Mutating a nanobody against the FMN reductase SfnF

The target is the NADH-dependent FMN reductase SfnF from Pseudomonas putida: MNTSVIRVVVVSGSLRAPSRTHGLLQALVEKLQARLSNLDVHWVRIAELCSALSGSLERDTASADLQLHLQAIEQADLLLVGSPVYRASYTGLFKHLFDLVDHQSLRGVPVVLAATGGSERHALMIDHQLRPLFAFFQAHTLPYGLYASVEAFDQHHLVEPAQFERIERVLDTVSAFFQIPVASAA

The starting binder is a nanobody (VHH): QVQLQESGGGLVQPGGSLRLSCAASGFQLSEFRMYWVRQAPEKGLEWVSVIMRLGIFSYYADSVKGRFTVSRDNAKNTLYLQMNSLKPEDAAQYYCAKPGGGSLSSGLDVRGQGTQVTVSS

Predicted complex (target, then binder):
């Protein structure tokens, strides 16, 4: 029986560590790992790449480490992307990372969109900023985004039960790309 | 030694059909979503279609939707493109591709010589 590895790439747009954005994405990864075996999870943390991204205007001159991250994104079977809301949008370095991604490489790729912010009024960042970016790539953005405000966290760890219920809904739609749907757990 | 070999092109009249094949070696086709792209003279690469790993989901450029069908036979390590109702603007060199990992800058790994499709009366 073929148990091919599923390449999951997780992009955290936070410029700082620790971060709530990373915490939301970590919760998503943990729930995904509970559903699917044989995952290869590759993290792209903007907080660790600030200097490399700031110094790179062109894909060809990017450092070897940054190019490996870009290649991982371009080879991903599933993208999980999240950013804190900065000035009503994703972080500038999150955008710059995707300016370096080959624009033809993400067509059809399922993408989970996530954001964190100070208030619920910023939840529209997902549909007004993130979704149009990945629509340019013609990626398959999932209809359910994940927005979490500061009240959903204990420090940087996601704790709000409604957010975990929303994560499960998102992952139901993700599973259709990789396997026959799994029976619901009670 | 990742290799992709395209075949099945040729000359066809408008409204005709062709079936392209892409034989893969050096990797298992089942591990990747696969693409068809094309290049007409003096133009860049144009995306045509993608088929996801399980073969359940496929997506097409608007210019070919409803006329072209991508499929895969993972047991034969082969990708196909059925092209129906061909138009003169479909004339191009056709390539298959897997997701990148070859050169420093490429998001798609186009390795074959391609196969020429010519549409004329």
């Amino acid at each position: 029986m073929n148990t091919s590895v599923i390449r999951v790439v997780v992009v955290s747009g936070s410029l700082r560590a620790p971060s709530r954005t990373h915490g939301l994405l970590q919760a998503l990864v943990e729930k995904l790992q509970a559903r699917l075996s044989n995952l290869d999870v590759h993290w792209v943390r903007i907080a660790e790449l600030c200097s490399a991204l700031s110094g790179s205007l062109e894909r060809d001159t990017a450092s070897a480490d940054l190019q490996l991250h870009l290649q991982a994104i371009e080879q991903a079977d599933l993208l999980l992307v999240g950013s804190p809301v900065y000035r009503a949008s994703y972080t500038g370095l999150f955008k710059h990372l995707f300016d370096l991604v080959d624009h033809q490489s993400l067509r059809g790729v399922p993408v989970v969109l996530a954001a964190t912010g100070g208030s619920e009024r910023h939840a529209l960042m997902i549909d007004h900023q993130l979704r149009p970016l990945f629509a340019f790539f013609q990626a398959h953005t999932l209809p359910y985004g994940l927005y979490a405000s500061v009240e959903a966290f204990d420090q940087h760890h996601l704790v709000e039960p409604a957010q975990f219920e929303r994560i499960e809904r998102v992952l139901d739609t993700v599973s259709a790309f990789f396997q026959i749907p799994v029976a619901s757990a009670a | 030694q990742v290799q992709l070999q395209e075949s099945g092109g040729g000359l066809v009249q408008p409204g005709g059909s062709l079936r392209l094949s892409c034989a893969a070696s050096g990797f298992q086709l089942s591990e990747f979503r696969m693409y068809w792209v094309r290049q007409a003279p003096e133009k860049g690469l144009e995306w045509v279609s993608v088929i996801m790993r399980l073969g359940i989901f496929s997506y097409y450029a608007d210019s070919v939707k409803g006329r072209f069908t991508v499929s895969r036979d993972n047991a034969k390590n082969t990708l196909y493109l059925q092209m129906n109702s061909l138009k003169p603007e479909d004339a191009a060199q056709y390539y298959c591709a897997k997701p990148g990992g070859g050169s420093l800058s490429s998001g798609l790994d186009v390795r074959g010589q391609g196969t020429q499709v010519t549409v004329s009366s």

The site on SfnF includes strand residue Arg7, the helix and loop around Glu74 and Asp77, the stretch from Asp102 to Val109, and helical Phe177 and Phe178. Numbering is sequential along each chain and follows no antibody scheme. All structures and binding outcomes here are computed, not measured. Each candidate is made from and compared with the baseline, the best design so far.

1. Does M52I improve recognition of the target? No, predicted recognition worsens sharply. Met52 in CDR2 rests against target Gly108, whereas the isoleucine candidate cannot be placed with confidence. A side chain branched near its backbone may fit poorly against this loop. The starting design remains the baseline.

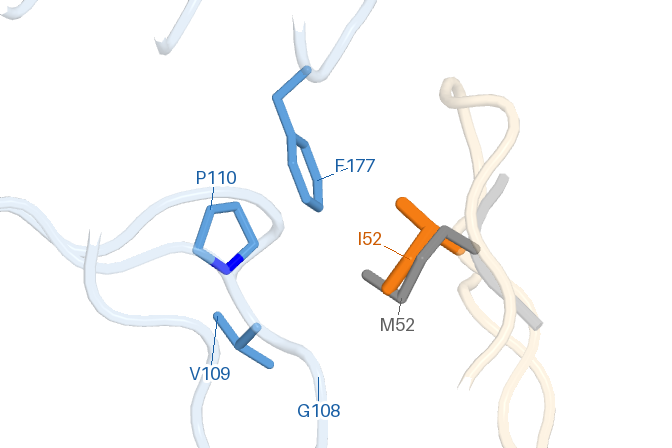
M52I, with the old side chain in gray, the new in orange, and target Gly108, Val109, Pro110 and Phe177 in blue. Only one of the repeated predictions is pictured each time, with dashes for its possible hydrogen bonds; only those that persist from model to model count as bonds in the text.

2. Does S58A/P99L/G101T do anything to binding? Yes, it strengthens predicted binding and becomes the baseline. The pose shifts, and CDR3 position 99 trades proline's contact with target Gln75 for leucine's with target Ser105. Binder Ala58 and Thr101 make no lasting contact, but no mutation can be credited alone.

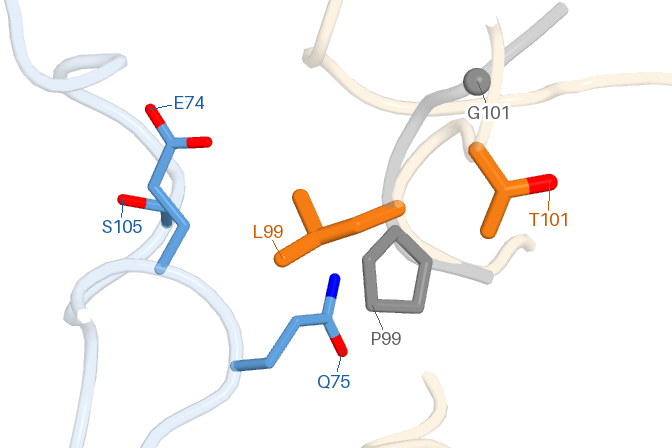
P99L and G101T near target Glu74, Gln75 and Ser105, with the old binder overlaid on the new pose.

3. Does F57L favour or disfavour binding? It is predicted to disfavour binding and is dropped. Leucine keeps this CDR2 position's contact with target Phe177 and adds target Pro110. However, binder Met52 loses target Val109 and binder Leu54 loses target Phe178, so the cost may lie in disturbing neighbours.

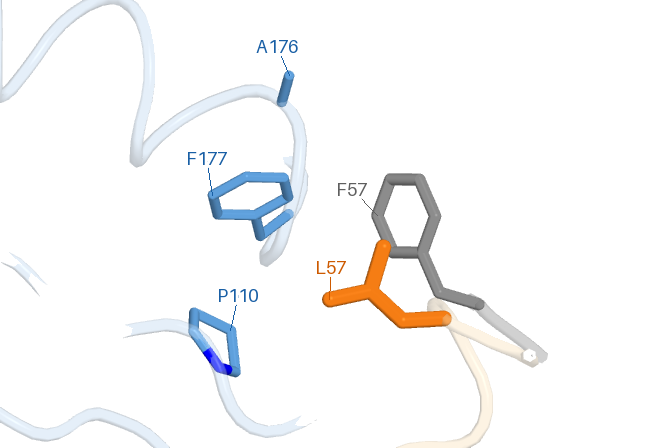
F57L beside target Pro110, Ala176 and Phe177.

4. Does V50Q/M52N/I56S confer better recognition? No, modelled recognition worsens, and the baseline stands. In a shifted pose, all three new CDR2 residues hydrogen-bond to target backbone: Gln50 to Arg107, and Asn52 and Ser56 to Phe177. These bonds may not repay the loss of methionine's packing against target Gly108 and Val109, though the mutations are not tested separately.

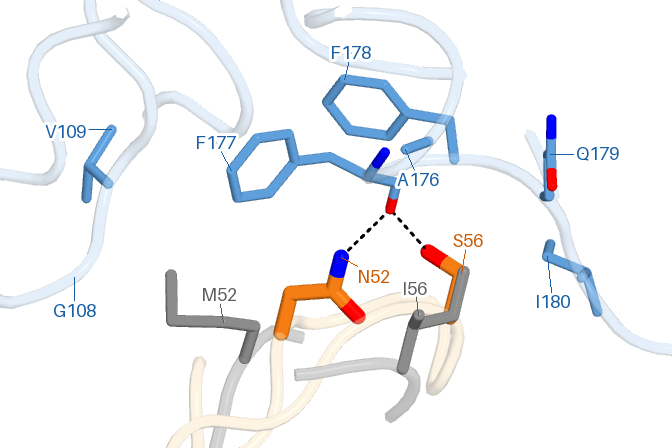
I56S and M52N among target Gly108, Val109, Phe177, Phe178 and Ile180.

5. Does I56T affect binding at all? Yes, it weakens predicted binding and is not kept. Ile56 in CDR2 lies against target Phe178 and Gln179. Threonine keeps the latter and bonds to the backbone of target Phe177, but both it and binder Leu54 lose target Phe178. In this setting, the lost nonpolar contact may outweigh the new bond.

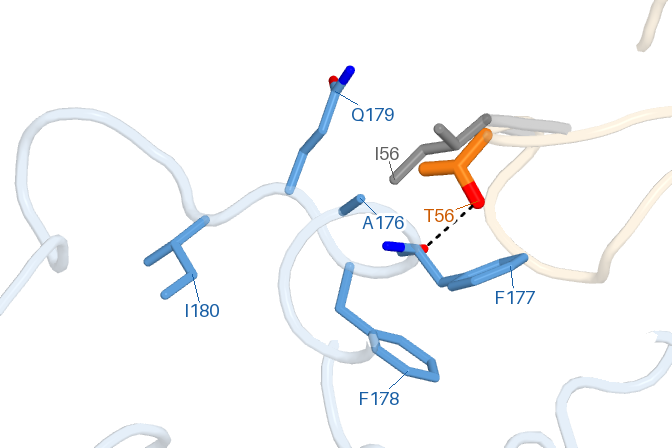
I56T beside target Phe177, Phe178 and Gln179.

6. Is L29F/E31D/I56N favourable or unfavourable for binding? It is predicted to be unfavourable, so the baseline holds. In CDR1, Phe29 has no stable target partner, and Asp31 lacks glutamate's salt bridge to target Arg7. Binder position 56 exchanges packing for a hydrogen bond to the backbone of target Phe177. The blame cannot be apportioned from this candidate.

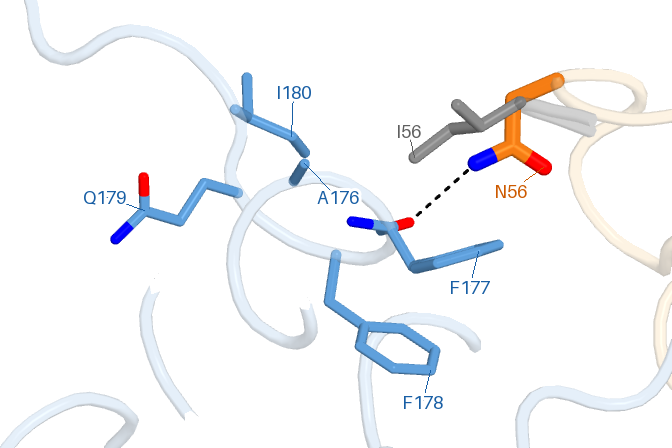
I56N beside target Phe177, Phe178 and Gln179.

7. Does F32N/R33K/I56N improve recognition? Yes, predicted recognition improves, and all three mutations carry forward. Lys33 in CDR1 keeps arginine's hydrogen bonds to the backbone of target Glu74 and Ser105 but gives up target Ala76 and Val109. Binder Asn56 again bonds to target Phe177, while binder position 32 has no lasting contact before or after. Binder Leu99 gains target Glu74, but the contacts do not clearly explain the improvement.

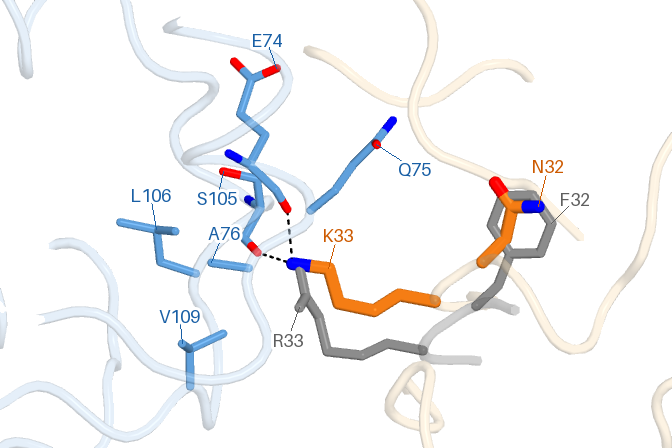
R33K and F32N with target Glu74, Ala76, Ser105 and Val109.

8. Does K33R/N56I/L99P do anything to binding? Not really: the prediction is about neutral, and the baseline stays. In a shifted pose, binder Arg33 regains target Ala76 and Val109, binder Ile56 lacks the bond to target Phe177, and binder Pro99 returns to target Gln75. Gains and losses may cancel.

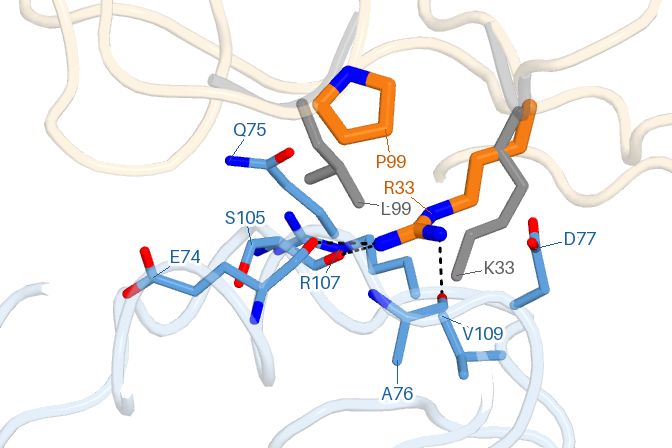
K33R and L99P near target Glu74, Gln75, Ala76 and Ser105, with the old binder overlaid on the new pose.

9. Does G107S favour or disfavour binding? It is predicted to do neither and is left behind. The backbone of Gly107 in CDR3 hydrogen-bonds to target Asp102, which serine only grazes. Binder Ser105 picks up a backbone bond to the same aspartate, perhaps compensating.

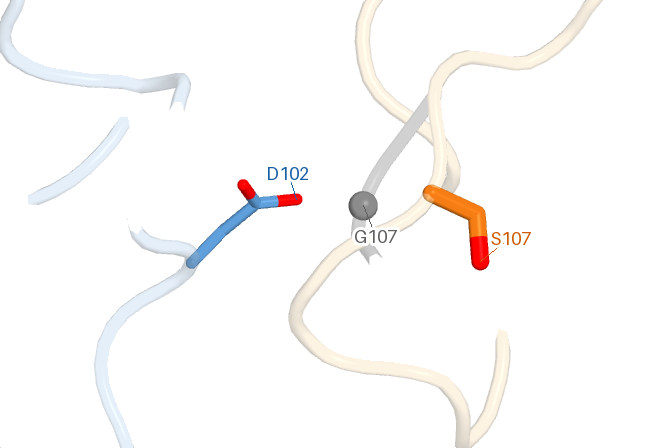
G107S beside target Asp102.

10. Does S106H confer improved recognition? Yes, modelled recognition improves slightly, making this the baseline. Ser106 in CDR3 only brushes target Asp102, whereas histidine lies against target Arg59 and hydrogen-bonds to target Asp60. Its larger, polar ring plausibly reaches a helix that serine cannot.

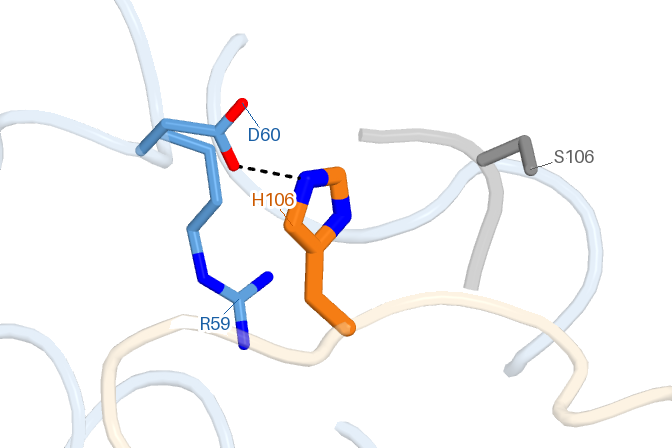
S106H with target Arg59 and Asp60, the old binder overlaid on the new pose.

11. Does E31D change binding at all? Yes, it weakens predicted binding, so binder Glu31 stays. Its salt bridge with target Arg7 gives way to a hydrogen bond from the binder's backbone. Aspartate has the same charge but is one carbon shorter, so reach probably matters, which also fits candidate 6.

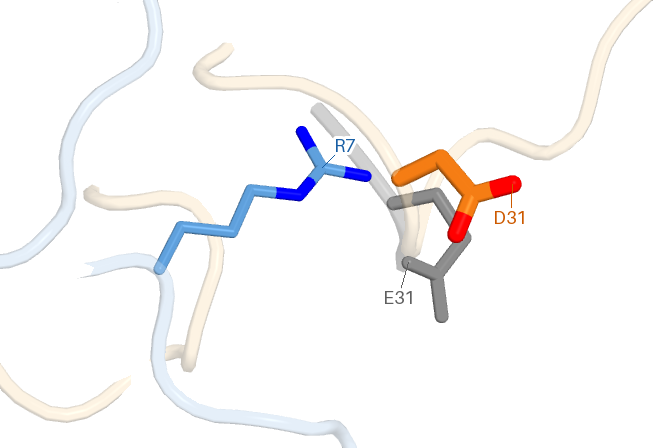
E31D beside target Arg7.

12. Does R53D work for or against binding? It is predicted to work strongly against it and is discarded. Arg53 in CDR2 forms a salt bridge with target Asp77, bonds to the backbone of target Val5, and lies against target Arg7 despite their like charges. With aspartate, no reliable binding arrangement emerges. Losing the bridge and placing a negative charge near target Asp77 probably outweigh any relief of repulsion between the arginines.

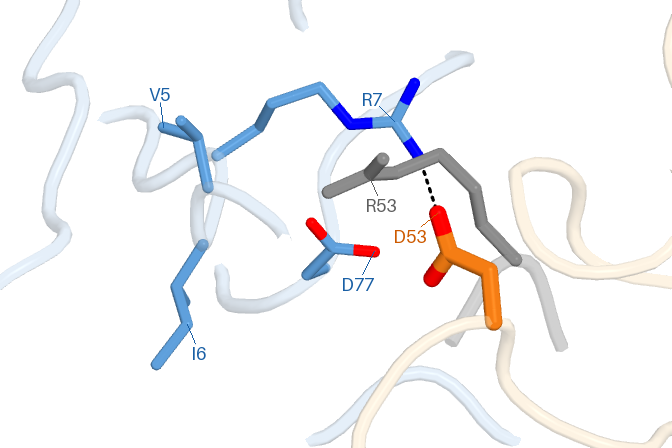
R53D with target Val5, Ile6, Arg7 and Asp77.

13. Does N32F/N56I/T101A improve recognition? No, predicted recognition is essentially unaffected, and the baseline is retained. On the binder, position 32 still lacks a stable partner, position 101 only skims the target, and Ile56 forfeits the bond to target Phe177. That bond appears dispensable here, although new contacts elsewhere may compensate.

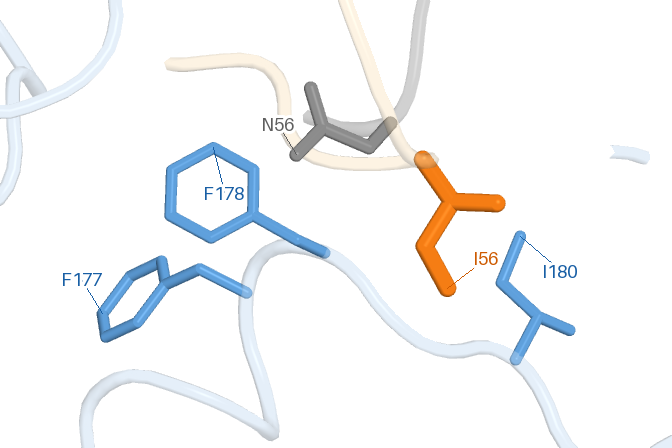
N56I beside target Phe177, Phe178 and Ile180.

14. Does Y59K/S105Y/H106L have any effect on binding? Yes, computed binding weakens, and the candidate is set aside. Tyr59 in CDR2 rests on target Gly108 and bonds to its backbone, while lysine instead meets target Arg107 and Gln138. In CDR3, Tyr105 makes only glancing contacts, and Leu106 keeps target Arg59 but loses the bond to target Asp60. Binder Glu31 also loses its salt bridge, and any of these changes could contribute.

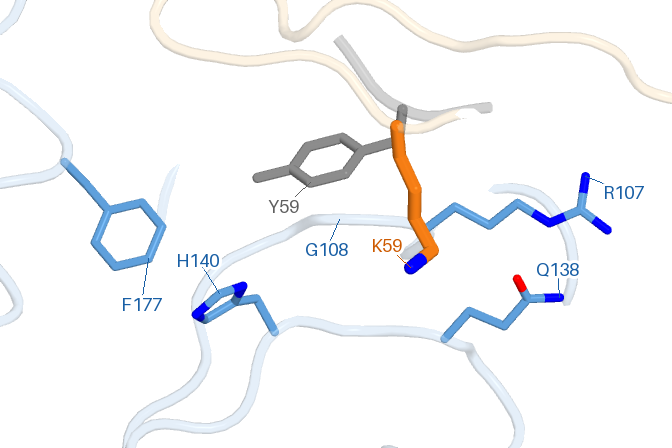
Y59K among target Arg107, Gly108, Gln138 and His140.

15. Does K33L favour or disfavour binding? It greatly disfavours predicted binding, so lysine stays. Binder Lys33 donates hydrogen bonds to the backbone of target Glu74 and Ser105, and the leucine candidate has no dependable placement. Lysine and arginine can both reach and bond to backbone oxygens, and leucine's inability to do so is the likely problem.

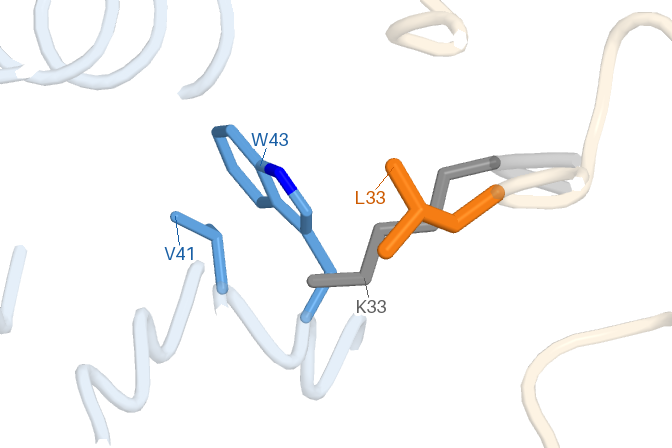
K33L with target Val41 and Trp43, the old binder overlaid on the new pose.

16. Does F57G confer improved recognition? Yes, predicted recognition improves, and the mutation is kept. Binder Phe57 lies against target Phe177, while glycine makes no lasting contact, so the contacts do not explain the gain. Since leucine fares worse here, glycine's backbone freedom or its lack of a side chain may help CDR2 settle.

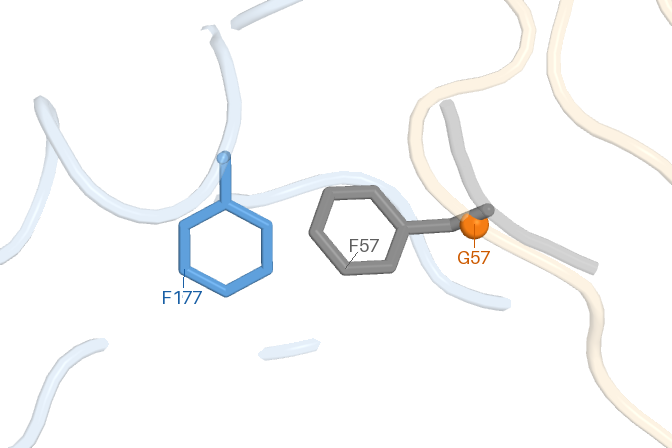
F57G beside target Phe177.

Candidate 16 is the best design overall and is predicted to bind far better than the start. It carries F32N/R33K/I56N/F57G/S58A/P99L/G101T/S106H: QVQLQESGGGLVQPGGSLRLSCAASGFQLSENKMYWVRQAPEKGLEWVSVIMRLGNGAYYADSVKGRFTVSRDNAKNTLYLQMNSLKPEDAAQYYCAKLGTGSLSHGLDVRGQGTQVTVSS

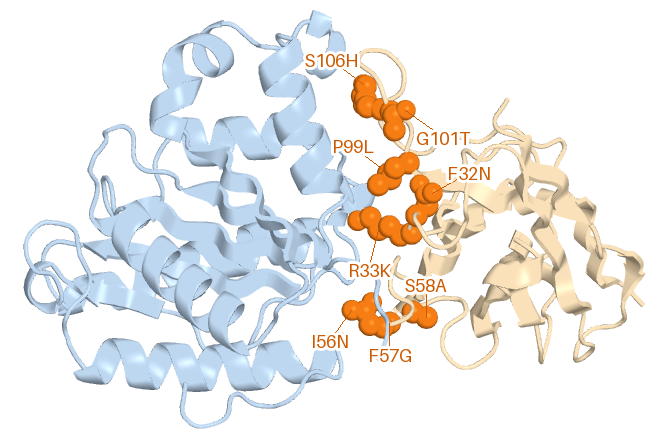
The final complex, with the target in pale blue, the binder in pale orange, and side chains that differ from the start as orange spheres.

Against this target, the predictions favour long, charged side chains at three binder positions. Glu31 pairs with target Arg7, Arg53 pairs with target Asp77, and lysine or arginine at 33 bonds to the target backbone at Glu74 and Ser105.

Around these, they favour a flexible, nonpolar Met52 against the target's Gly108 and Val109 loop, and glycine at binder position 57. Binder His106 adds a slight benefit, though in the final complex it retains only its contact with target Arg59. Further packing comes from binder Leu54 against target Ile6, Asp77 and Phe178, binder Tyr59 against target Gly108, and binder Leu99 against target Glu74 and Ser105, none of them tested alone. Binder Asn56 bonds to target Phe177, but the choice between asparagine and isoleucine appears to depend on the accompanying mutations.

On the binder, the predictions argue most strongly against isoleucine at 52, a charge reversal at 53 and a nonpolar residue such as leucine at 33. They also disfavour shortening Glu31, threonine at 56 and leucine at 57.